# Designing a minibinder against a Spirosoma SHOCT domain-containing protein

The target was a SHOCT domain-containing protein from Spirosoma, or possibly one domain of it.

Target sequence: MSQTNRVSKEQLSAGYQTAVTGWVVHTDDTLQLGKGSMPDKRFAFIYESLTSFNYANSANSPNAYDRRNYLNSNMSGQRVRVKELLQYGTKRTGYTMIAKVGVGNIVNYWIEIDNAVEAGEILPPERYRTAKKSEAISTSGSVADELKKLKELMDAGVITKEEFEAQKKKLLN

Starting binder sequence: DDDEEDEEEFLEMVFKEALKDFQEYEKAGKPMNPEDALIIFRFIIRLAFEELGPEEFEKFFKRFFLS

Here is the predicted structure of the unmutated complex.
Amino acid sequence: MSQTNRVSKEQLSAGYQTAVTGWVVHTDDTLQLGKGSMPDKRFAFIYESLTSFNYANSANSPNAYDRRNYLNSNMSGQRVRVKELLQYGTKRTGYTMIAKVGVGNIVNYWIEIDNAVEAGEILPPERYRTAKKSEAISTSGSVADELKKLKELMDAGVITKEEFEAQKKKLLN
Amino acid sequence: DDDEEDEEEFLEMVFKEALKDFQEYEKAGKPMNPEDALIIFRFIIRLAFEELGPEEFEKFFKRFFLS
Repeated sequence: MSQTNRVSKEQLSAGYQTAVTGWVVHTDDTLQLGKGSMPDKRFAFIYESLTSFNYANSANSPNAYDRRNYLNSNMSGQRVRVKELLQYGTKRTGYTMIAKVGVGNIVNYWIEIDNAVEAGEILPPERYRTAKKSEAISTSGSVADELKKLKELMDAGVITKEEFEAQKKKLLN
Repeated sequence: DDDEEDEEEFLEMVFKEALKDFQEYEKAGKPMNPEDALIIFRFIIRLAFEELGPEEFEKFFKRFFLS
């Protein structure tokens, strides 16, 4: 969620430094999937490539929370390979760093890297999980960042207002 | 002007990714017919509109097609 500038092709080829300190994601890396964060356990931040034919055909539905083909819960715990890193969005709408991955068929999926990590939908390598745990203890004031992410989900139609309010209450205790 | 360069790079990325996704489809033995091309084109326009907004999309359209 920290992307404020367009990145060059050369910068992408060097990999993407995630929000997890020290973890840089490169093309051809393998990502460990965690659990989906939607109420039905689908992945909220992993969905069919927005430029795929299959998604384009399904995008005729006007229902905001069904606007994306979210990755099914049966992919929990699987490992996927990064085919490409790309940056989606504009200065006006904000930039999101994407890992394009395959899931065992011809349809590619996009992972919103930082959002997926924060939601537990992808897991950093083991060596960074320990560092992240220690860093999380020292950065207990990150609730505002979590609320901002939740609001972006609602605005993008990924979650409903009810889901947003439920998650907001969970973050605020 | 900086906004125009940013918008053009976004649109270029979208077109390139759509072509890559389509090329994988073709390699799987599913050649595109004209109806498939129209669906992809419509969807690219939708993405452009959503990311640029109505005002910037109109400027882009006029610049690209009417200049």

Every structure and binding effect described here was computed, not measured.

## Round 1: K16N

The swap K16N, in the binder's first helix, left the design about as likely to bind, by the model. K16 had sat near the target's K9, another positive charge, whereas asparagine made no lasting contact. Removing the pairing brought no gain, suggesting that the repulsion cost little. The starting design remained the baseline.

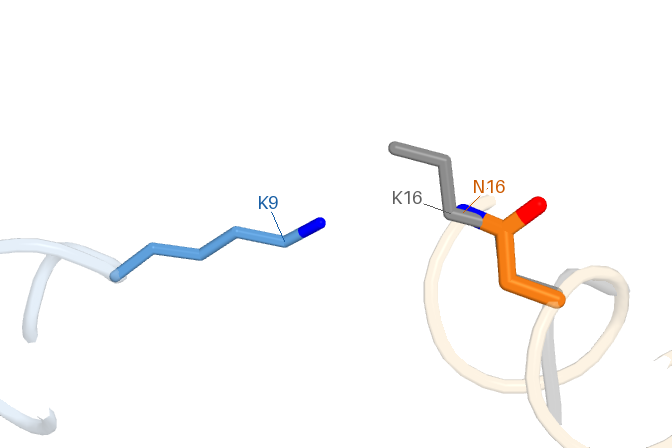
K16N beside the target's K9, with the old side chain in gray, the new one in orange and the target in blue. Throughout, dashed lines are the polar contacts of just the one model drawn; some don't hold up in repeat predictions, and the text doesn't count them.

## Round 2: V14T

With V14T in the first helix, the model judged binding far less likely. Valine had only grazed the target's T51 and Y88, yet the variant could not be placed reliably. Threonine resembles valine in shape but replaces a methyl with a hydroxyl, so this position probably needed a nonpolar side chain. The swap was dropped.

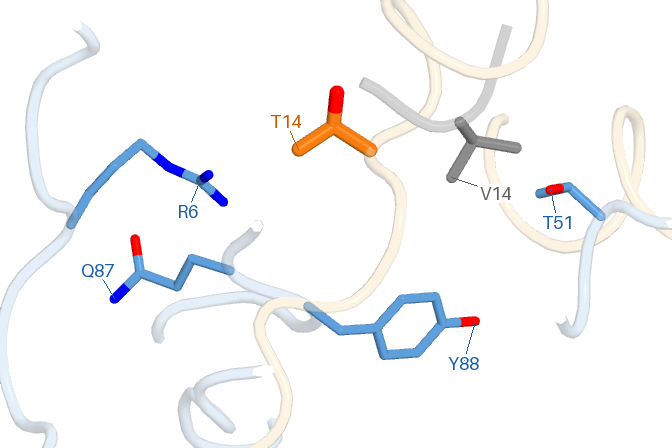
V14T laid onto the earlier design's pose, near the target's T51, Q87 and Y88.

## Round 3: R46D

R46D, in the second helix, made no real difference to predicted binding. Arginine had hydrogen-bonded to the backbone of the target's A59, and the shorter aspartate found no steady partner. That bond appeared dispensable, and the baseline stood.

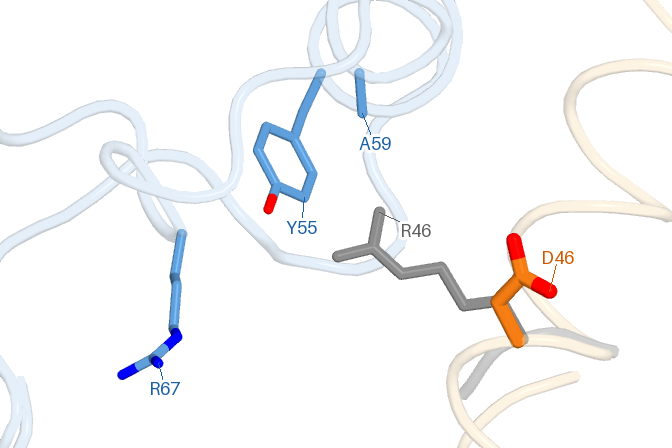
R46D with the target's Y55, A59 and R67.

## Round 4: D1S

After D1S, at the binder's amino terminus, the modelled chance of binding stayed about level. Neither residue held a contact with the target. Elsewhere, a backbone hydrogen bond between binder E51 and target T90 disappeared at no evident cost. The swap was not kept.

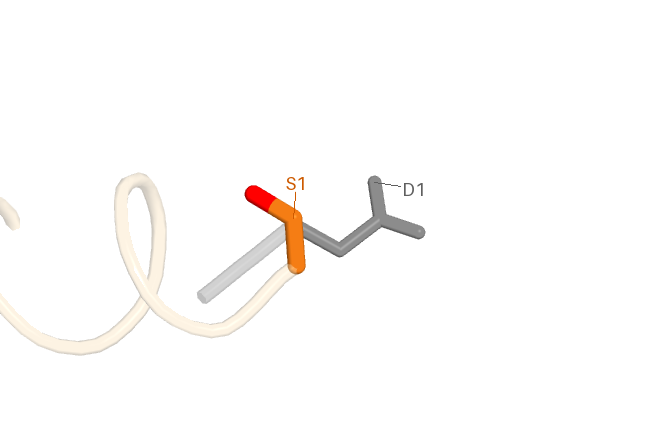
D1S, with no target residue close enough to be drawn.

## Round 5: L47M and E50K

Together, L47M and E50K in the second helix left the design neither more nor less likely to bind, by the model. Leucine had rested against the target's L50, while methionine lay against its Y88. At binder position 50, a backbone hydrogen bond to target R92 gave way to a salt bridge with target D66. The swaps may each have been neutral or may have cancelled out, and the baseline was unchanged.

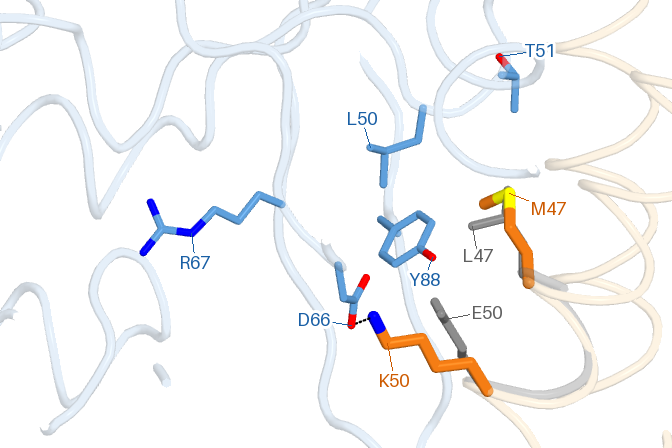
L47M and E50K among the target's L50, T51, D66, R67 and Y88.

## Round 6: F10Y and A18V

The first-helix pair F10Y and A18V left predicted binding much as it was. Tyrosine preserved the ring's contacts with the target's Y88, G89 and T90 and added a hydrogen bond to Y88. Valine pressed against target T51, which alanine had scarcely reached. However, binder E24 lost its links to target K83 and N108, and such losses may have offset the gains. Neither swap was adopted.

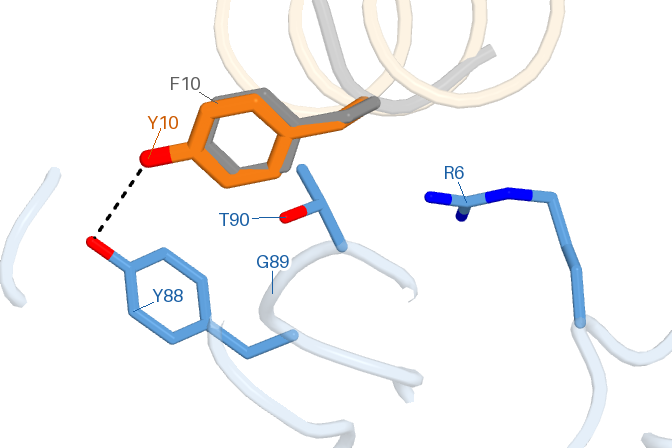
F10Y with the target's R6, Y88, G89 and T90.

## Round 7: F10I

F10I made the design far less likely to bind, by the model. Phenylalanine had covered the target's Y88, G89 and T90, and with isoleucine no dependable complex emerged. Since tyrosine had been tolerated, this surface probably called for a broad, flat ring that a smaller, branched side chain could not replace. F10 stayed.

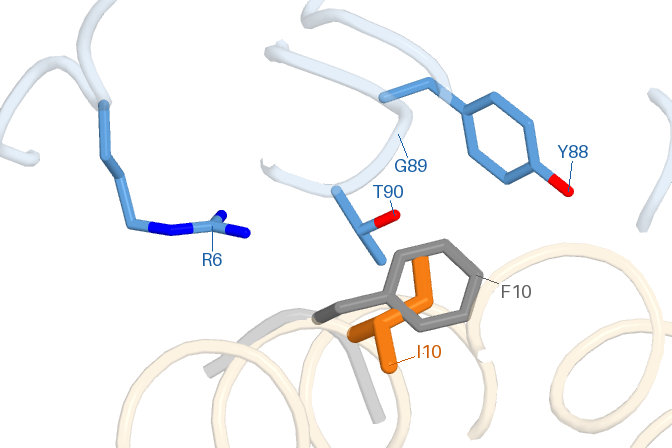
F10I with the target's R6, Y88, G89 and T90.

## Round 8: I39V

Binding looked about equally likely to the model with I39V in the second helix. Isoleucine had leaned on the target's A56, and valine touched both A56 and N57. A slightly smaller nonpolar residue seemed to serve as well, and the baseline kept I39.

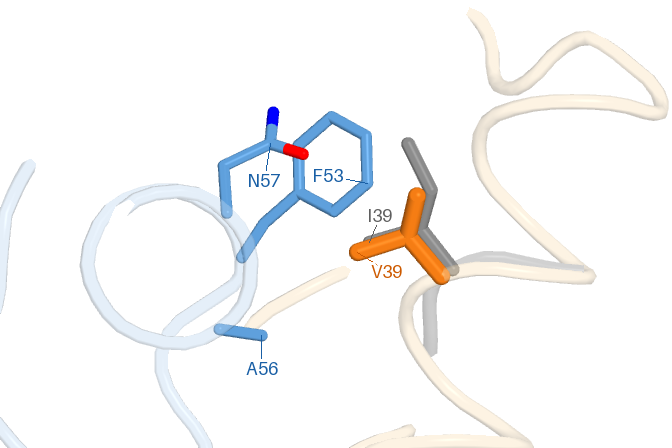
I39V near the target's F53, A56 and N57.

## Round 9: E50N

E50N, in the second helix, made binding more likely, by the model. Glutamate's backbone hydrogen bond to the target's R92 was replaced by only glancing contact with its D66 and T93. Elsewhere, binder Y25, E26 and I39 gained packing against target V107, F53 and N57, respectively.

Removing a negative charge near D66 may have helped, but lysine had also removed it, alongside L47M, without benefit. The contacts therefore did not fully explain the gain. E50N entered the baseline.

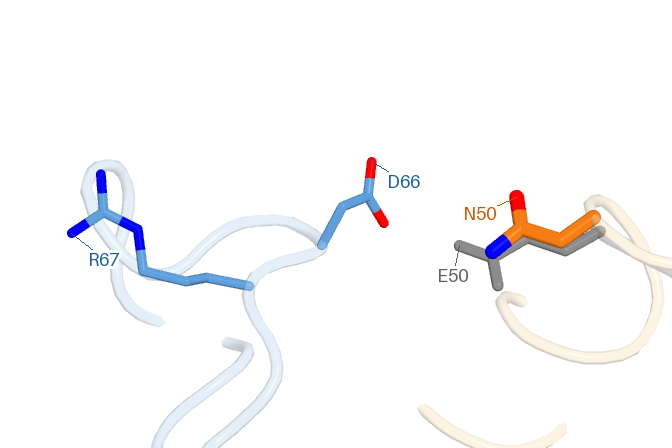
E50N beside the target's D66 and R67.

## Round 10: D6N

The predicted likelihood of binding fell sharply with D6N, early in the first helix. Aspartate had formed a salt bridge with the target's R6, nestled against T90 and Y95, and hydrogen-bonded to Y95 and the K91 backbone. Asparagine retained only the bond to Y95. The two residues are nearly the same size, so the negative charge probably held this network together. The swap was discarded.

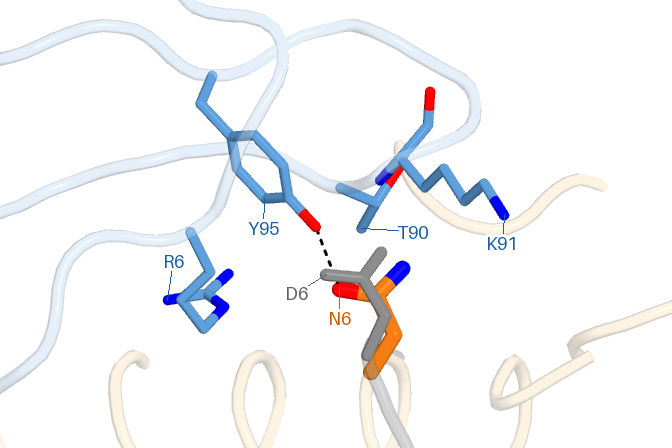
D6N among the target's R6, T90, K91 and Y95.

## Round 11: F43H

By the model, F43H in the second helix gave a design more likely to bind. Phenylalanine had lain against the target's Y55, A56 and A59. Histidine gave up A59, kept the rest and hydrogen-bonded to the backbone of target L50. A ring that could both pack and satisfy a backbone polar group apparently suited this spot. F43H joined E50N in the baseline.

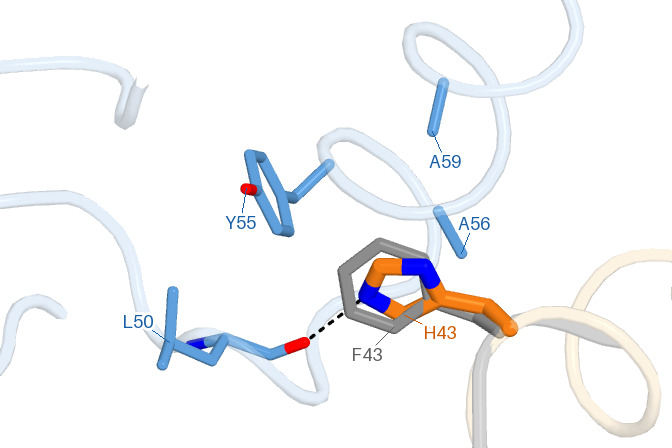
F43H with the target's L50, Y55, A56 and A59.

## Round 12: V14L and L47M

Combining V14L in the first helix with L47M in the second raised the modelled chance of binding. Binder L14 settled against the target's Y88, which valine had only brushed. Binder M47 kept the contact with target L50 and extended to T51 and Y88.

The longer nonpolar side chains plausibly filled the space around Y88 from both helices, outweighing lost salt bridges to target K83 and K91. Neither swap was tested alone, so the credit belonged to the pair, and both were carried forward.

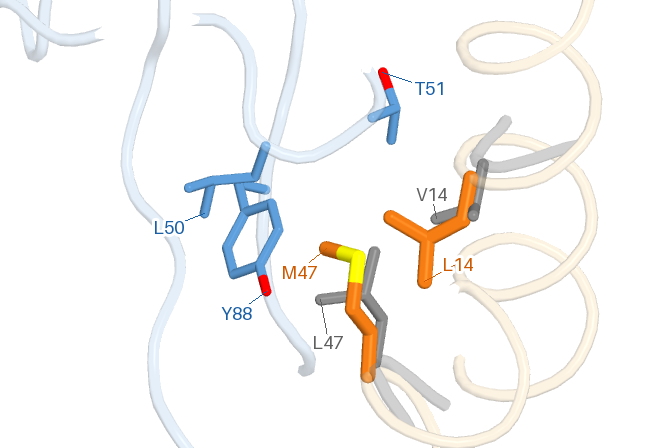
V14L and L47M around the target's L50, T51 and Y88.

## Round 13: F22L

F22L, in the first helix, left the design less likely to bind, by the model. In the baseline, phenylalanine rested on the target's F53, a contact leucine did not sustain. Binder M32 picked up contact with F53, but apparently could not make up for the lost aromatic pairing. The baseline retained F22.

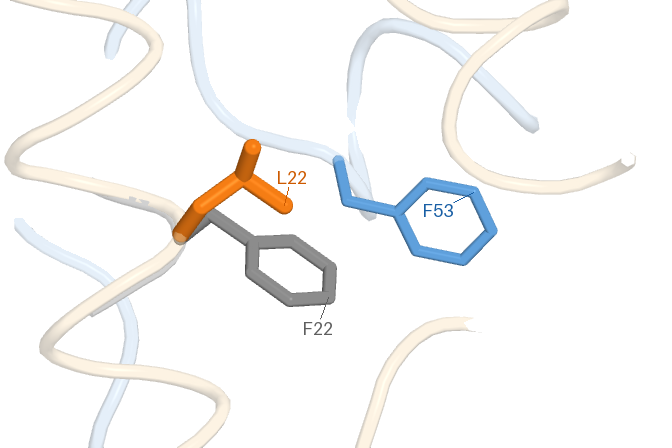
F22L beside the target's F53.

## Round 14: K16R

The model rated binding less likely after K16R in the first helix. Like lysine, arginine sat near the target's positively charged K9, so charge alone did not explain the decline. Elsewhere, binder E24 and M47 lost their packing against target I106 and T51, respectively, perhaps reflecting a small shift in fit. The swap was set aside.

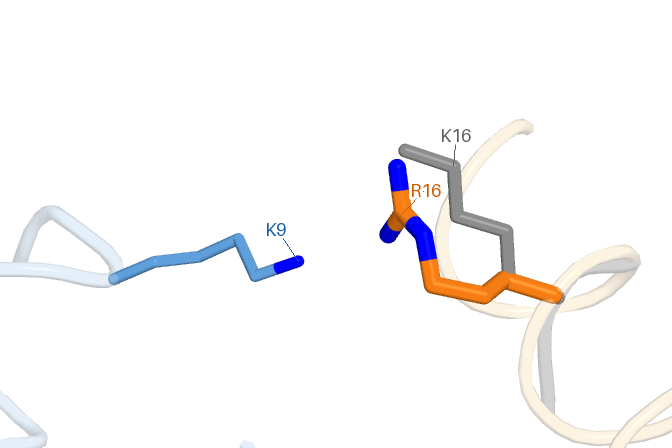
K16R beside the target's K9.

## Round 15: Y25H

With Y25H, late in the first helix, predicted binding became less likely. Tyrosine had spanned the target's F53, N54 and I106 and hydrogen-bonded to the N54 backbone, while histidine reached only I106. Binder D21 also lost hydrogen bonds to target S49 and T51. The smaller ring probably lacked the reach to bridge this patch, and Y25 remained.

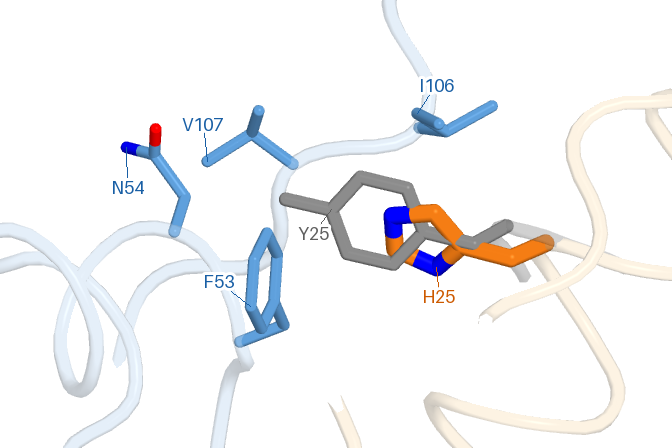
Y25H with the target's F53, N54, I106 and V107.

## Round 16: L14P

L14P made binding far less likely, by the model. Leucine had fitted against the target's Y88, but the proline variant yielded no trustworthy arrangement. Proline lacks the backbone amide hydrogen that a helix relies on, so it probably distorted the first helix as well as removing that packing. L14 was retained.

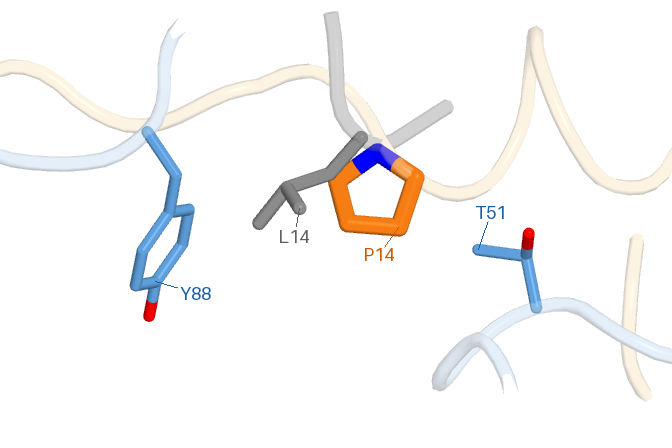
L14P near the target's T51 and Y88.

## The final design

The best design was the baseline from round 12, carrying V14L, F43H, L47M and E50N. By the model, it was far more likely to bind than the starting design, and its interface was predicted with confidence.

Final binder sequence: DDDEEDEEEFLEMLFKEALKDFQEYEKAGKPMNPEDALIIFRHIIRMAFNELGPEEFEKFFKRFFLS

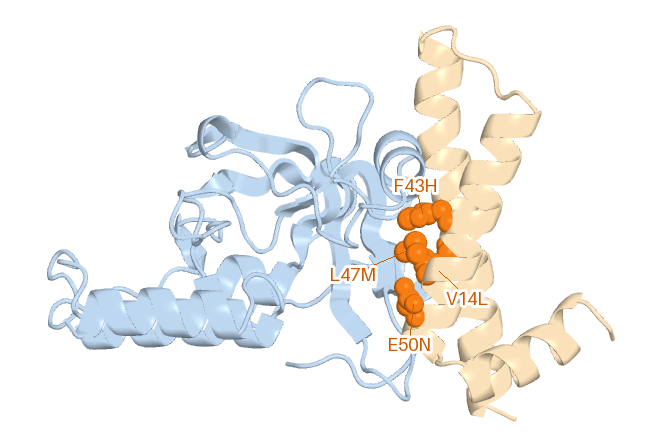
The whole final complex, with the target in pale blue, the binder in pale orange and the side chains that differ from the start as orange spheres.

## What this target wanted from a binder

The predictions favored nonpolar cover around the target's Y88: an aromatic ring at binder position 10, with leucine at 14 and methionine at 47 as a pair. Around target F53, they favored the large rings of binder F22 and Y25.

Among polar residues, they favored aspartate at binder position 6 facing target R6, histidine at 43 within reach of the target's L50 backbone, and asparagine at 50. Binder E17 and D21 both formed salt bridges with target K100, although no swap tested their importance. Binder positions 1, 39 and 46 tolerated the swaps tried.

The changes to avoid in the binder, by the model, were above all neutralizing D6, removing the ring at 10, and placing threonine or proline at 14. Smaller side chains at 22 or 25, and arginine at 16, were also disfavored.